# Side-chain edits in a nanobody against endoribonuclease YbeY

The target is endoribonuclease YbeY from the Patescibacteria group.

Target sequence: MITVLVRTESHFPVGRNKIQKAVVDALSDTVKRDTEVSVSIVGDRQMKQLNKQYRDKDYATDVLSFGLNDPTHDGTPFVESPDGVLRLGDIVVSYPQAVEEAAAENKMVDDQIVFLVLHGLNHLLGIHHPE

Starting nanobody, numbered sequentially along its chain: QVQLQESGGGLVQAGGSLRLSCTTSGRTSRISLISWFRQAPGEEREFVGAISWISGVTYYADSVKGRFTISRDNAKNTFYLQMNSLKTEDTAVYYCAAVVQRPGDTYGQTTYWGQGTQVTVSS

Here is the predicted structure of the unmutated complex.
């Protein structure tokens, strides 16, 4: 079972079911166990604060991810459950950045949000492309 | 460096309630996750619950779900474990832990542990 927890700040008009379906589809071929991930859709004020606080960059970016596992370094589990659920962590997407990017590429905002969410998901899974 | 100190442990009768506190100090700005664990004598350390400072999402072990609640103070230096409907099997030393993000590394993390506080539930 794959659980996608979607939260939005400031009543942003997001297609929650579309985000959930896209993440479920992406994970279905990748994970072999029950899996959980959190997706937060935020404004640029919160995104800038997160990016400064955790990445030391003083600007709003489009997506950030924060893993609950270390796929490449420490490997120390921080959240475990007797039920064996794999908890990947948090994906944070800026709604205003998604709007700007969608407009620049002549795309629907919900499609751009899904693209950014899937990008963050790849980082949580530790998927690295060779450059 | 992050330091954690638990408090609020003690003796309580089964069915009762207790609230544990975890106070963080030092370089706390990069804490991304706060967790509670417990360890009974002769057993391995067991996950109890956690809260993400990124999303506010809480996580609980099945054995405590519906009975325990994790919360944080807006002062950002203290978070709590509210334990209700306590059972004798909840008797353990309870530890809080913090996951701290290393600068400039999305996957670099360090975990810091408190010293623990004893909770004893009598029948």
């Amino acid at each position: 079972m794959i659980t996608v927890l979607v939260r939005t700040e400031s009543h942003f008009p997001v297609g929650r079911n579309k985000i959930q379906k896209a993440v479920v589809d992406a994970l279905s071929d990748t994970v072999k166990r029950d899996t959980e991930v959190s997706v937060s859709i935020v404004g640029d004020r919160q995104m800038k604060q997160l990016n400064k606080q955790y990445r030391d960059k003083d600007y709003a970016t489009d997506v950030l991810s924060f893993g609950l596992n270390d796929p490449t370094h420490d490997g120390t589990p921080f959240v475990e459950s007797p039920d064996g659920v794999l908890r990947l962590g948090d994906i944070v997407v800026s709604y205003p950045q998604a709007v700007e990017e969608a407009a620049a590429e002549n795309k629907m905002v919900d499609d751009q949000i899904v693209f950014l969410v899937l990008h963050g998901l790849n980082h949580l899974l530790g998927i690295h492309h060779p450059e | 460096q992050v330091q954690l100190q638990e408090s609020g442990g003690g003796l309580v009768q089964a069915g009762g309630s207790l609230r544990l506190s975890c106070t963080t100090s030092g370089r706390t700005s990069r804490i991304s996750l706060i967790s509670w664990f417990r360890q009974a004598p002769g057993e391995e350390r067991e996950f109890v619950g956690a809260i993400s400072w990124i999303s506010g999402v809480t996580y609980y072990a099945d054995s405590v779900k519906g009975r325990f609640t994790i919360s944080r103070d807006n002062a950002k230096n203290t978070f709590y474990l509210q334990m209700n409907s306590l059972k004798t099997e909840d008797t353990a030393v309870y530890y809080c832990a913090a996951v701290v993000q290393r600068p400039g590394d999305t996957y670099g993390q360090t975990t810091y542990w408190g010293q623990g506080t004893q909770v004893t539930v009598s029948s």

All structures and outcomes here are computed from models of the interface, not measured.

## Round 1

What happens when Thr106, in the binder's CDR3, becomes Asp?

Result: The modelled interaction gets stronger, and this variant becomes the parent. Threonine only grazes the target's Arg55, whereas aspartate rests against it and forms a hydrogen bond to it through its own backbone. A negative side chain plausibly suits this positively charged patch.

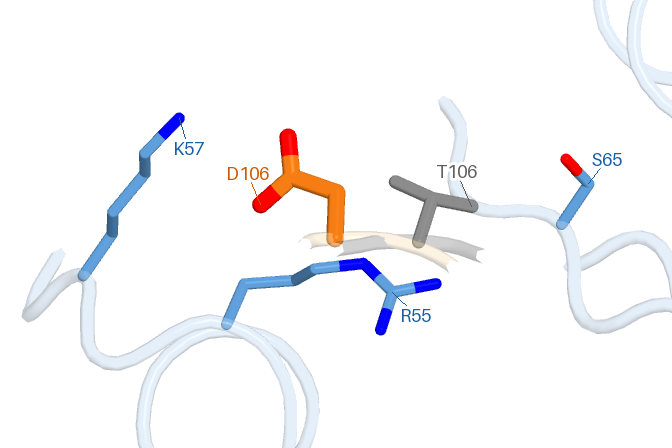
Thr106 to Asp, with the old side chain in gray, the new one in orange, and target Arg55, Lys57 and Ser65 in blue. Only one of the repeated predictions is pictured each time, with dashes for its possible hydrogen bonds; the text follows the consensus of the predictions, so the two can differ.

## Round 2

How does a large aromatic fare at the same position, with Asp106 to Trp?

Result: It ranks worse, so the parent keeps Asp106. Tryptophan gives up the contacts with target Arg55 and lies against Leu64, Ser65 and His123 instead. In this parent, the new packing apparently does not repay the loss.

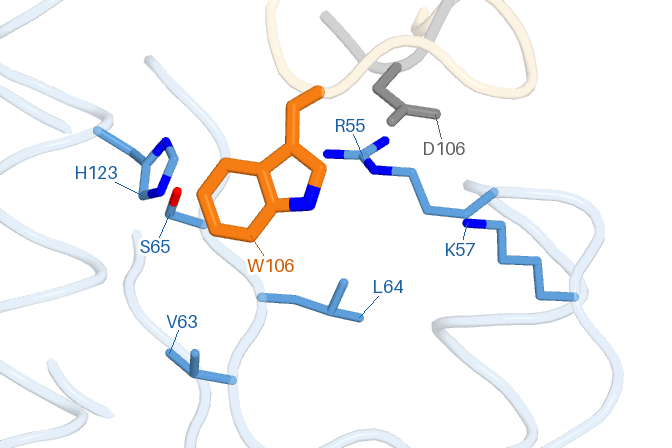
Asp106 to Trp, shown with target Arg55, Lys57, Leu64, Ser65 and His123.

## Round 3

In CDR1, what comes of giving up a hydroxyl through Ser29 to Val?

Result: The edit is predicted to be tolerated, with no clear gain, and is not kept. Either residue bonds to target Gln53 through its backbone, which may explain the indifference. Valine adds packing against Gln53, and binder Arg30 gains a hydrogen bond to that residue's backbone, without evident benefit.

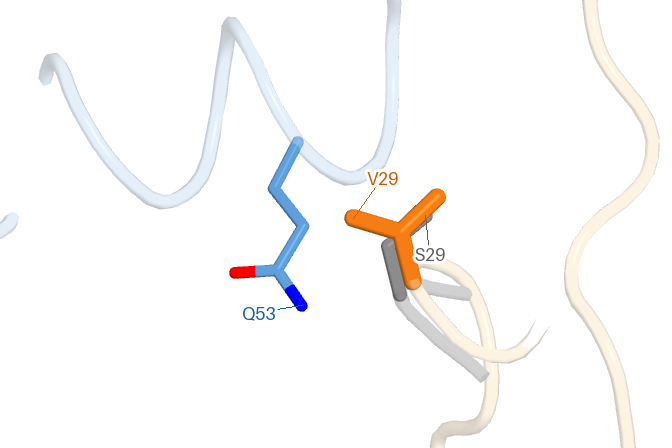
Ser29 to Val beside target Gln53.

## Round 4

What about a smaller hydrophobic side chain in CDR2, Trp53 to Leu?

Result: The design ranks better, and Leu53 is carried forward. Both residues make only glancing contact with target Tyr54. Elsewhere, binder Phe47 gains packing against target Val79, while binder Asp106 loses its contacts with target Arg55 and binder Tyr107 its hydrogen bond to target His123. This mixed exchange does not readily explain the improvement.

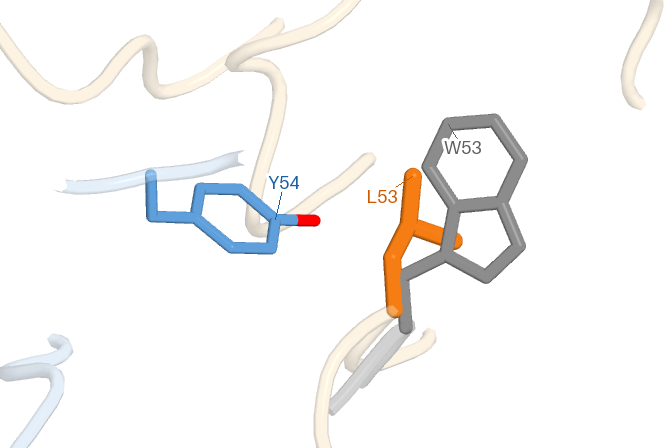
Trp53 to Leu beside target Tyr54.

## Round 5

Next door in CDR2, how does one hydrophobic residue compare with another in Ile54 to Met?

Result: The edit is predicted to be severely damaging and is dropped. Isoleucine nestles against the target's Tyr54, Phe66 and Asp90, but with methionine the binder cannot be placed reliably. The site may need isoleucine's compact, branched shape, which a long, flexible chain lacks.

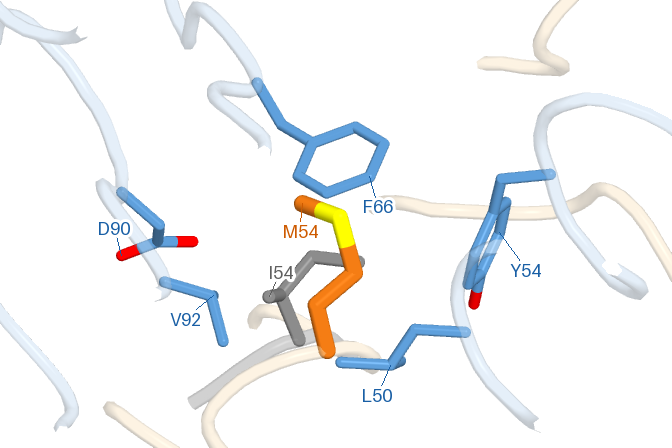
Ile54 to Met among target Leu50, Tyr54, Phe66, Asp90 and Val92.

## Round 6

What does a new charge in CDR3 do, with Gln109 to Glu?

Result: The modelled interaction gets weaker, and Gln109 stays. Glutamine skims target Gly67, Asn69 and Asp70; glutamate does the same and also brushes Leu68. Since the side chains are nearly identical in shape, repulsion from Asp70 is a plausible cause.

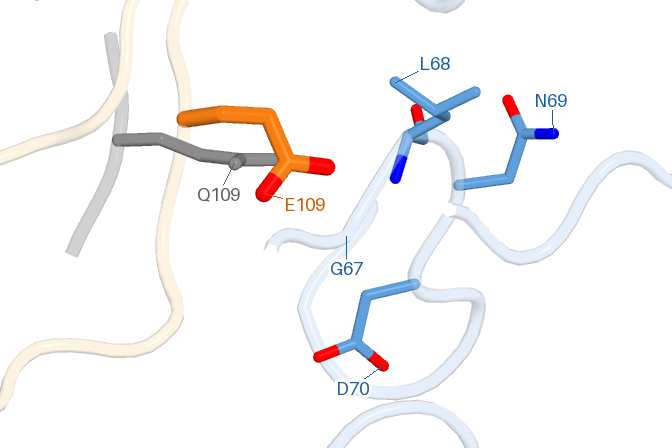
Gln109 to Glu near target Gly67, Leu68, Asn69 and Asp70.

## Round 7

Staying in CDR3, where does Gln101 to Tyr rank?

Result: It ranks about level with the parent, which is retained. Both residues lie against target Tyr54 and Phe66. Glutamine's hydrogen bond to target Arg55 gives way to one from tyrosine to the backbone of Gly67, apparently an even trade.

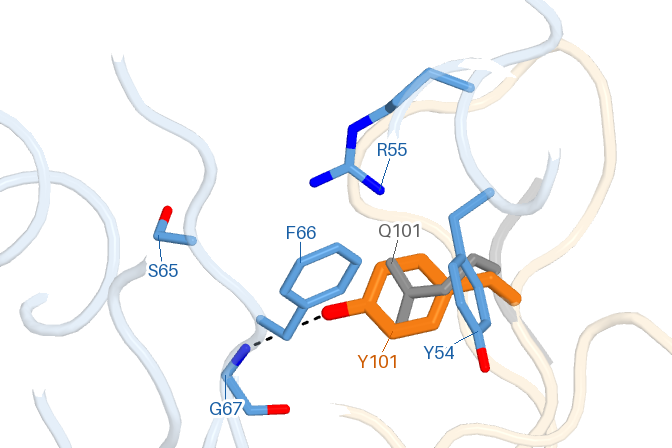
Gln101 to Tyr with target Tyr54, Arg55, Phe66 and Gly67.

## Round 8

Back in CDR2, what follows from Ile54 to Gly?

Result: This is predicted to destabilize the complex greatly, so Ile54 remains. Glycine has no side chain to set against target Tyr54, Phe66 and Asp90, and the model finds no trustworthy binding arrangement. Together with methionine, it suggests that this space must be filled, and by a particular shape.

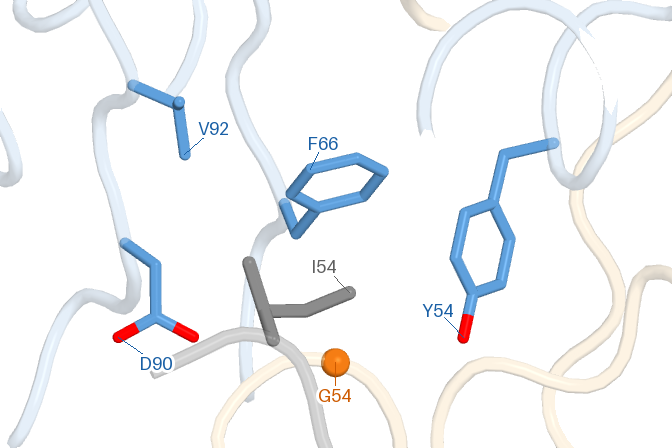
Ile54 to Gly among target Tyr54, Phe66, Asp90 and Val92.

## Round 9

How does the design respond to a small polar residue in CDR1, Leu33 to Ser?

Result: The modelled interaction gets much stronger, giving a new parent. Leucine presses against target Leu68, Phe78 and Val79, while serine only brushes Gly67, Leu68 and Asn69, and the binder shifts on the target. Binder Phe37 now meets target Asn69, binder Ala50 meets target Leu68, and binder Arg30 bonds to the backbone of target Gln53. Binder Phe47 leaves target Val79. Despite its own packing, leucine may have been holding the binder away from a better overall fit.

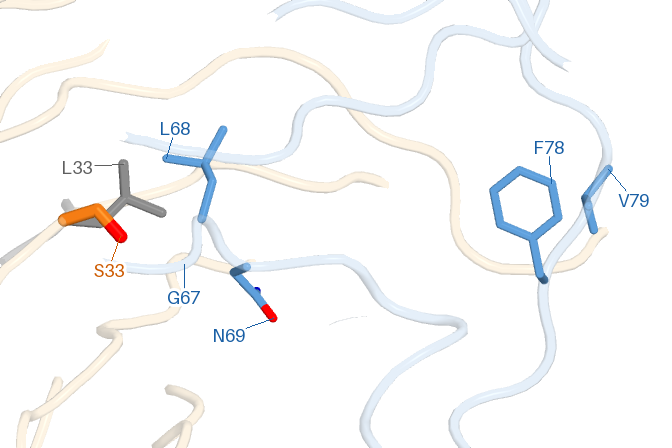
Leu33 to Ser with target Gly67, Leu68, Asn69, Phe78 and Val79.

## Round 10

On this parent, what does the CDR3 edit Asp106 to Trp do?

Result: This time it is predicted to be tolerated, ranking about the same, and is not adopted. Here aspartate has a backbone hydrogen bond to target Arg55 and a salt bridge with Lys57, whereas tryptophan merely grazes target His123. The contacts do not explain why the loss costs so little, but the comparison with round 2 shows that an edit's effect can depend on its parent.

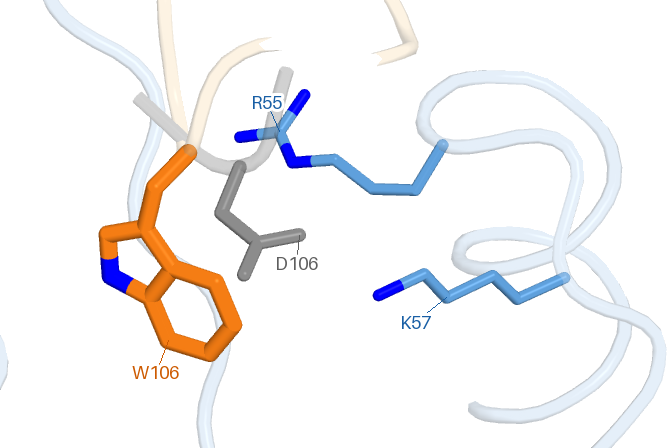
Asp106 to Trp near target Arg55 and Lys57.

## Round 11

Does removing a methyl group matter in the CDR3 edit Thr111 to Ser?

Result: The modelled interaction is essentially unchanged, and the parent stands. Threonine lightly touches target Asn69 and Asp74, and serine only Asn69, while binder Glu46 gains packing against target Pro82. The methyl seems to contribute little.

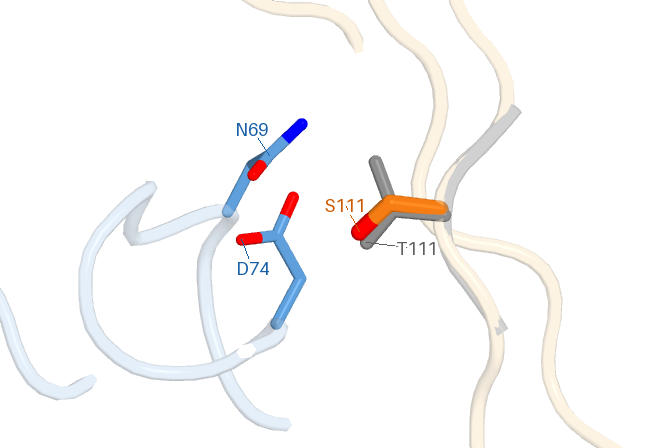
Thr111 to Ser near target Asn69 and Asp74.

## Round 12

And removing a whole ring from CDR3, with Tyr107 to Ala?

Result: The variant ranks about the same and is set aside. Alanine still sits against target His123, as tyrosine does, and binder Gly104 gains a backbone-to-backbone hydrogen bond with target Arg55. The ring may be dispensable, or the new bond may offset its loss.

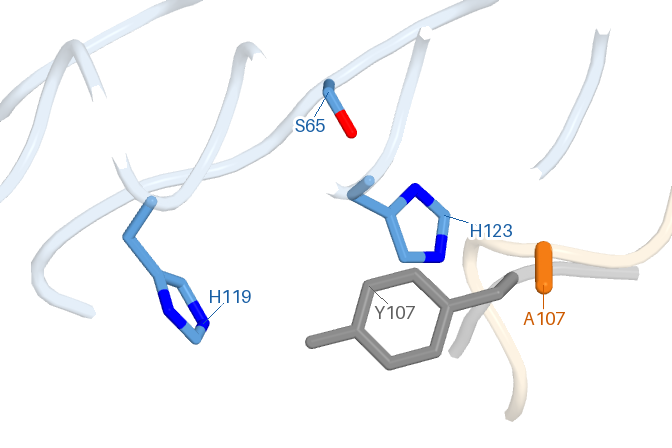
Tyr107 to Ala with target Ser65, His119 and His123.

## Round 13

What is the effect of a shorter, acidic side chain in CDR3, Gln101 to Asp?

Result: It is predicted to destabilize the complex, so Gln101 stays. Aspartate keeps the packing against target Tyr54 and replaces the hydrogen bond to Arg55 with a salt bridge, but loses Phe66. Binder Phe37 also loses its packing against target Asn69. Glutamine and tyrosine both reach Phe66, so reach may matter more here than charge pairing.

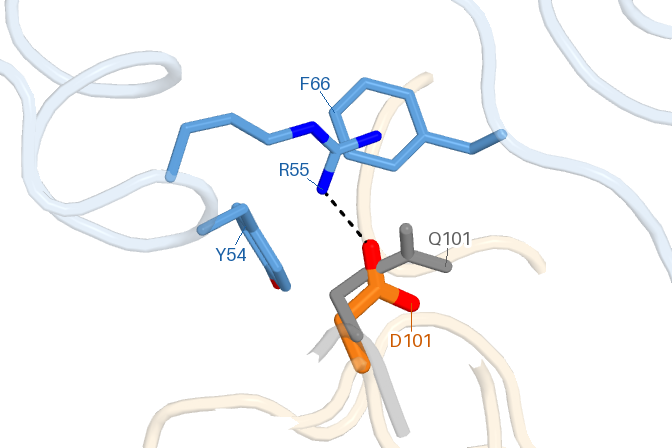
Gln101 to Asp with target Tyr54, Arg55 and Phe66.

## Round 14

How does a different aromatic fare in CDR3, with Asp106 to Tyr?

Result: The ranking hardly moves, and the parent keeps aspartate. Tyrosine forfeits the bonds to target Arg55 and Lys57 and finds no lasting contact, although binder Pro103 now leans on target Asp56. As in round 10, this parent appears to depend little on residue 106.

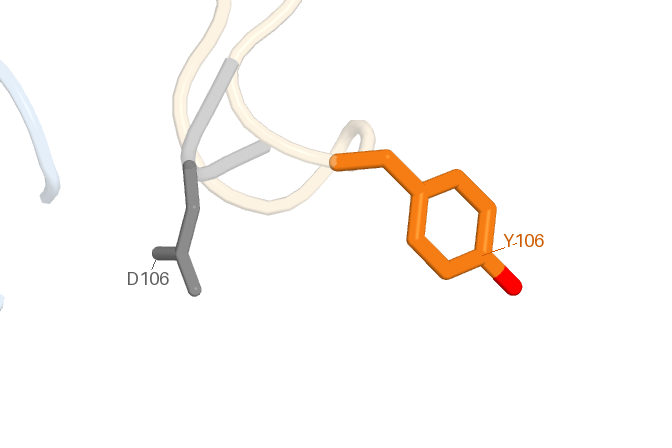
Asp106 to Tyr, with the old binder laid onto the new pose and no target residue close enough to draw.

## Round 15

What if the neighbouring CDR3 residue loses its charge, through Asp105 to Ser?

Result: The edit is predicted to be neutral and is not carried forward. Aspartate only skirts target Arg55, and serine has no consistent partner, so there is probably little to lose. Binder Glu46 gains contact with target Pro82, to no clear advantage.

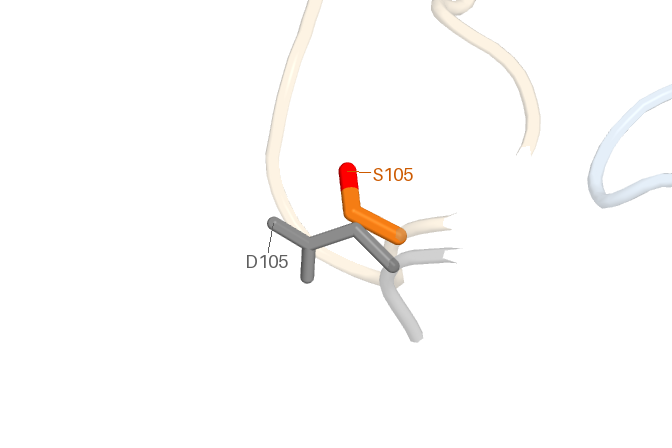
Asp105 to Ser, with no target residue near enough to be shown.

## Round 16

In CDR2, what happens with Tyr59 to Val?

Result: The modelled interaction gets weaker, and Tyr59 is retained. Tyrosine spans target Glu36, Leu68 and Arg87, while valine reaches only Arg87. Binder Phe37 loses its packing against target Asn69, though binder Glu46 picks up target Pro82. The ring probably covers a surface too broad for valine.

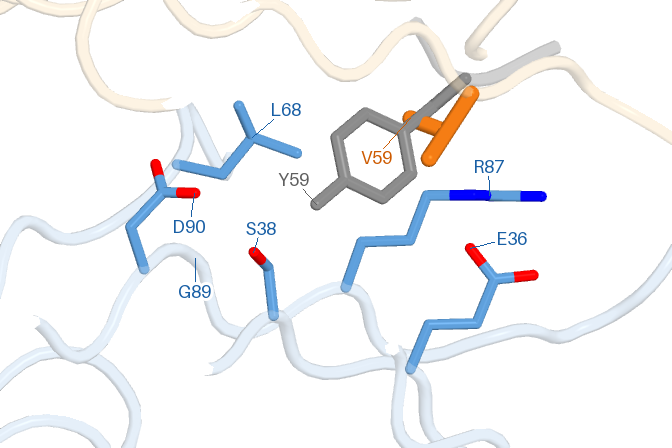
Tyr59 to Val with target residues including Glu36, Leu68 and Arg87.

## What does this target want from a binder?

The best design in the series combines Thr106 to Asp, Trp53 to Leu and Leu33 to Ser. It ranks far better than the start, and its interface is predicted with confidence.

Final sequence: QVQLQESGGGLVQAGGSLRLSCTTSGRTSRISSISWFRQAPGEEREFVGAISLISGVTYYADSVKGRFTISRDNAKNTFYLQMNSLKTEDTAVYYCAAVVQRPGDDYGQTTYWGQGTQVTVSS

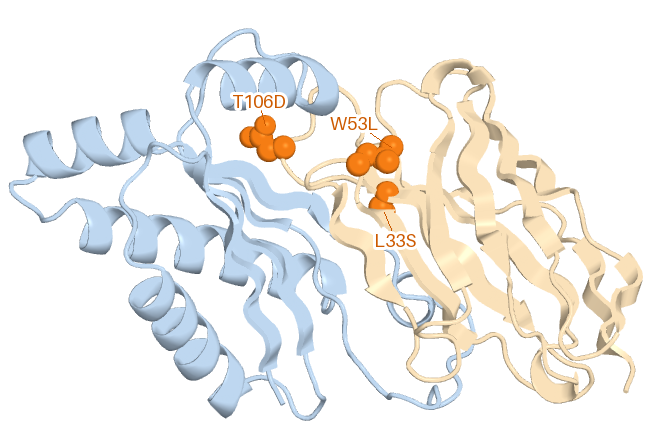
The final complex, with the target in pale blue, the binder in pale orange and the side chains that differ from the start as orange spheres.

The predictions favor well-fitted packing around the target's Tyr54 and Phe66. The binder supplies it with branched Ile54 and a residue at 101 long enough to reach both rings and form a hydrogen bond, either glutamine or tyrosine. They also favor the broad ring of binder Tyr59 across target Glu36, Leu68 and Arg87, a small serine at 33, and leucine over tryptophan at 53.

Binder Asp106 complements target Arg55 and Lys57, though the final parent tolerates aromatics there, as it does smaller residues at 105, 107 and 111. The model also shows binder Ser52 and Ser55 bonding to target Asp90, and the CDR1 backbone bonding to target Gln53 and Tyr54, but no round isolates the worth of these bonds.

On the binder, the predictions argue against methionine or glycine at 54, valine at 59, aspartate at 101, leucine at 33, and a negative charge at 109 near target Asp70. Overall, they favor side chains that let the whole binder settle onto the target, even at the cost of a local contact.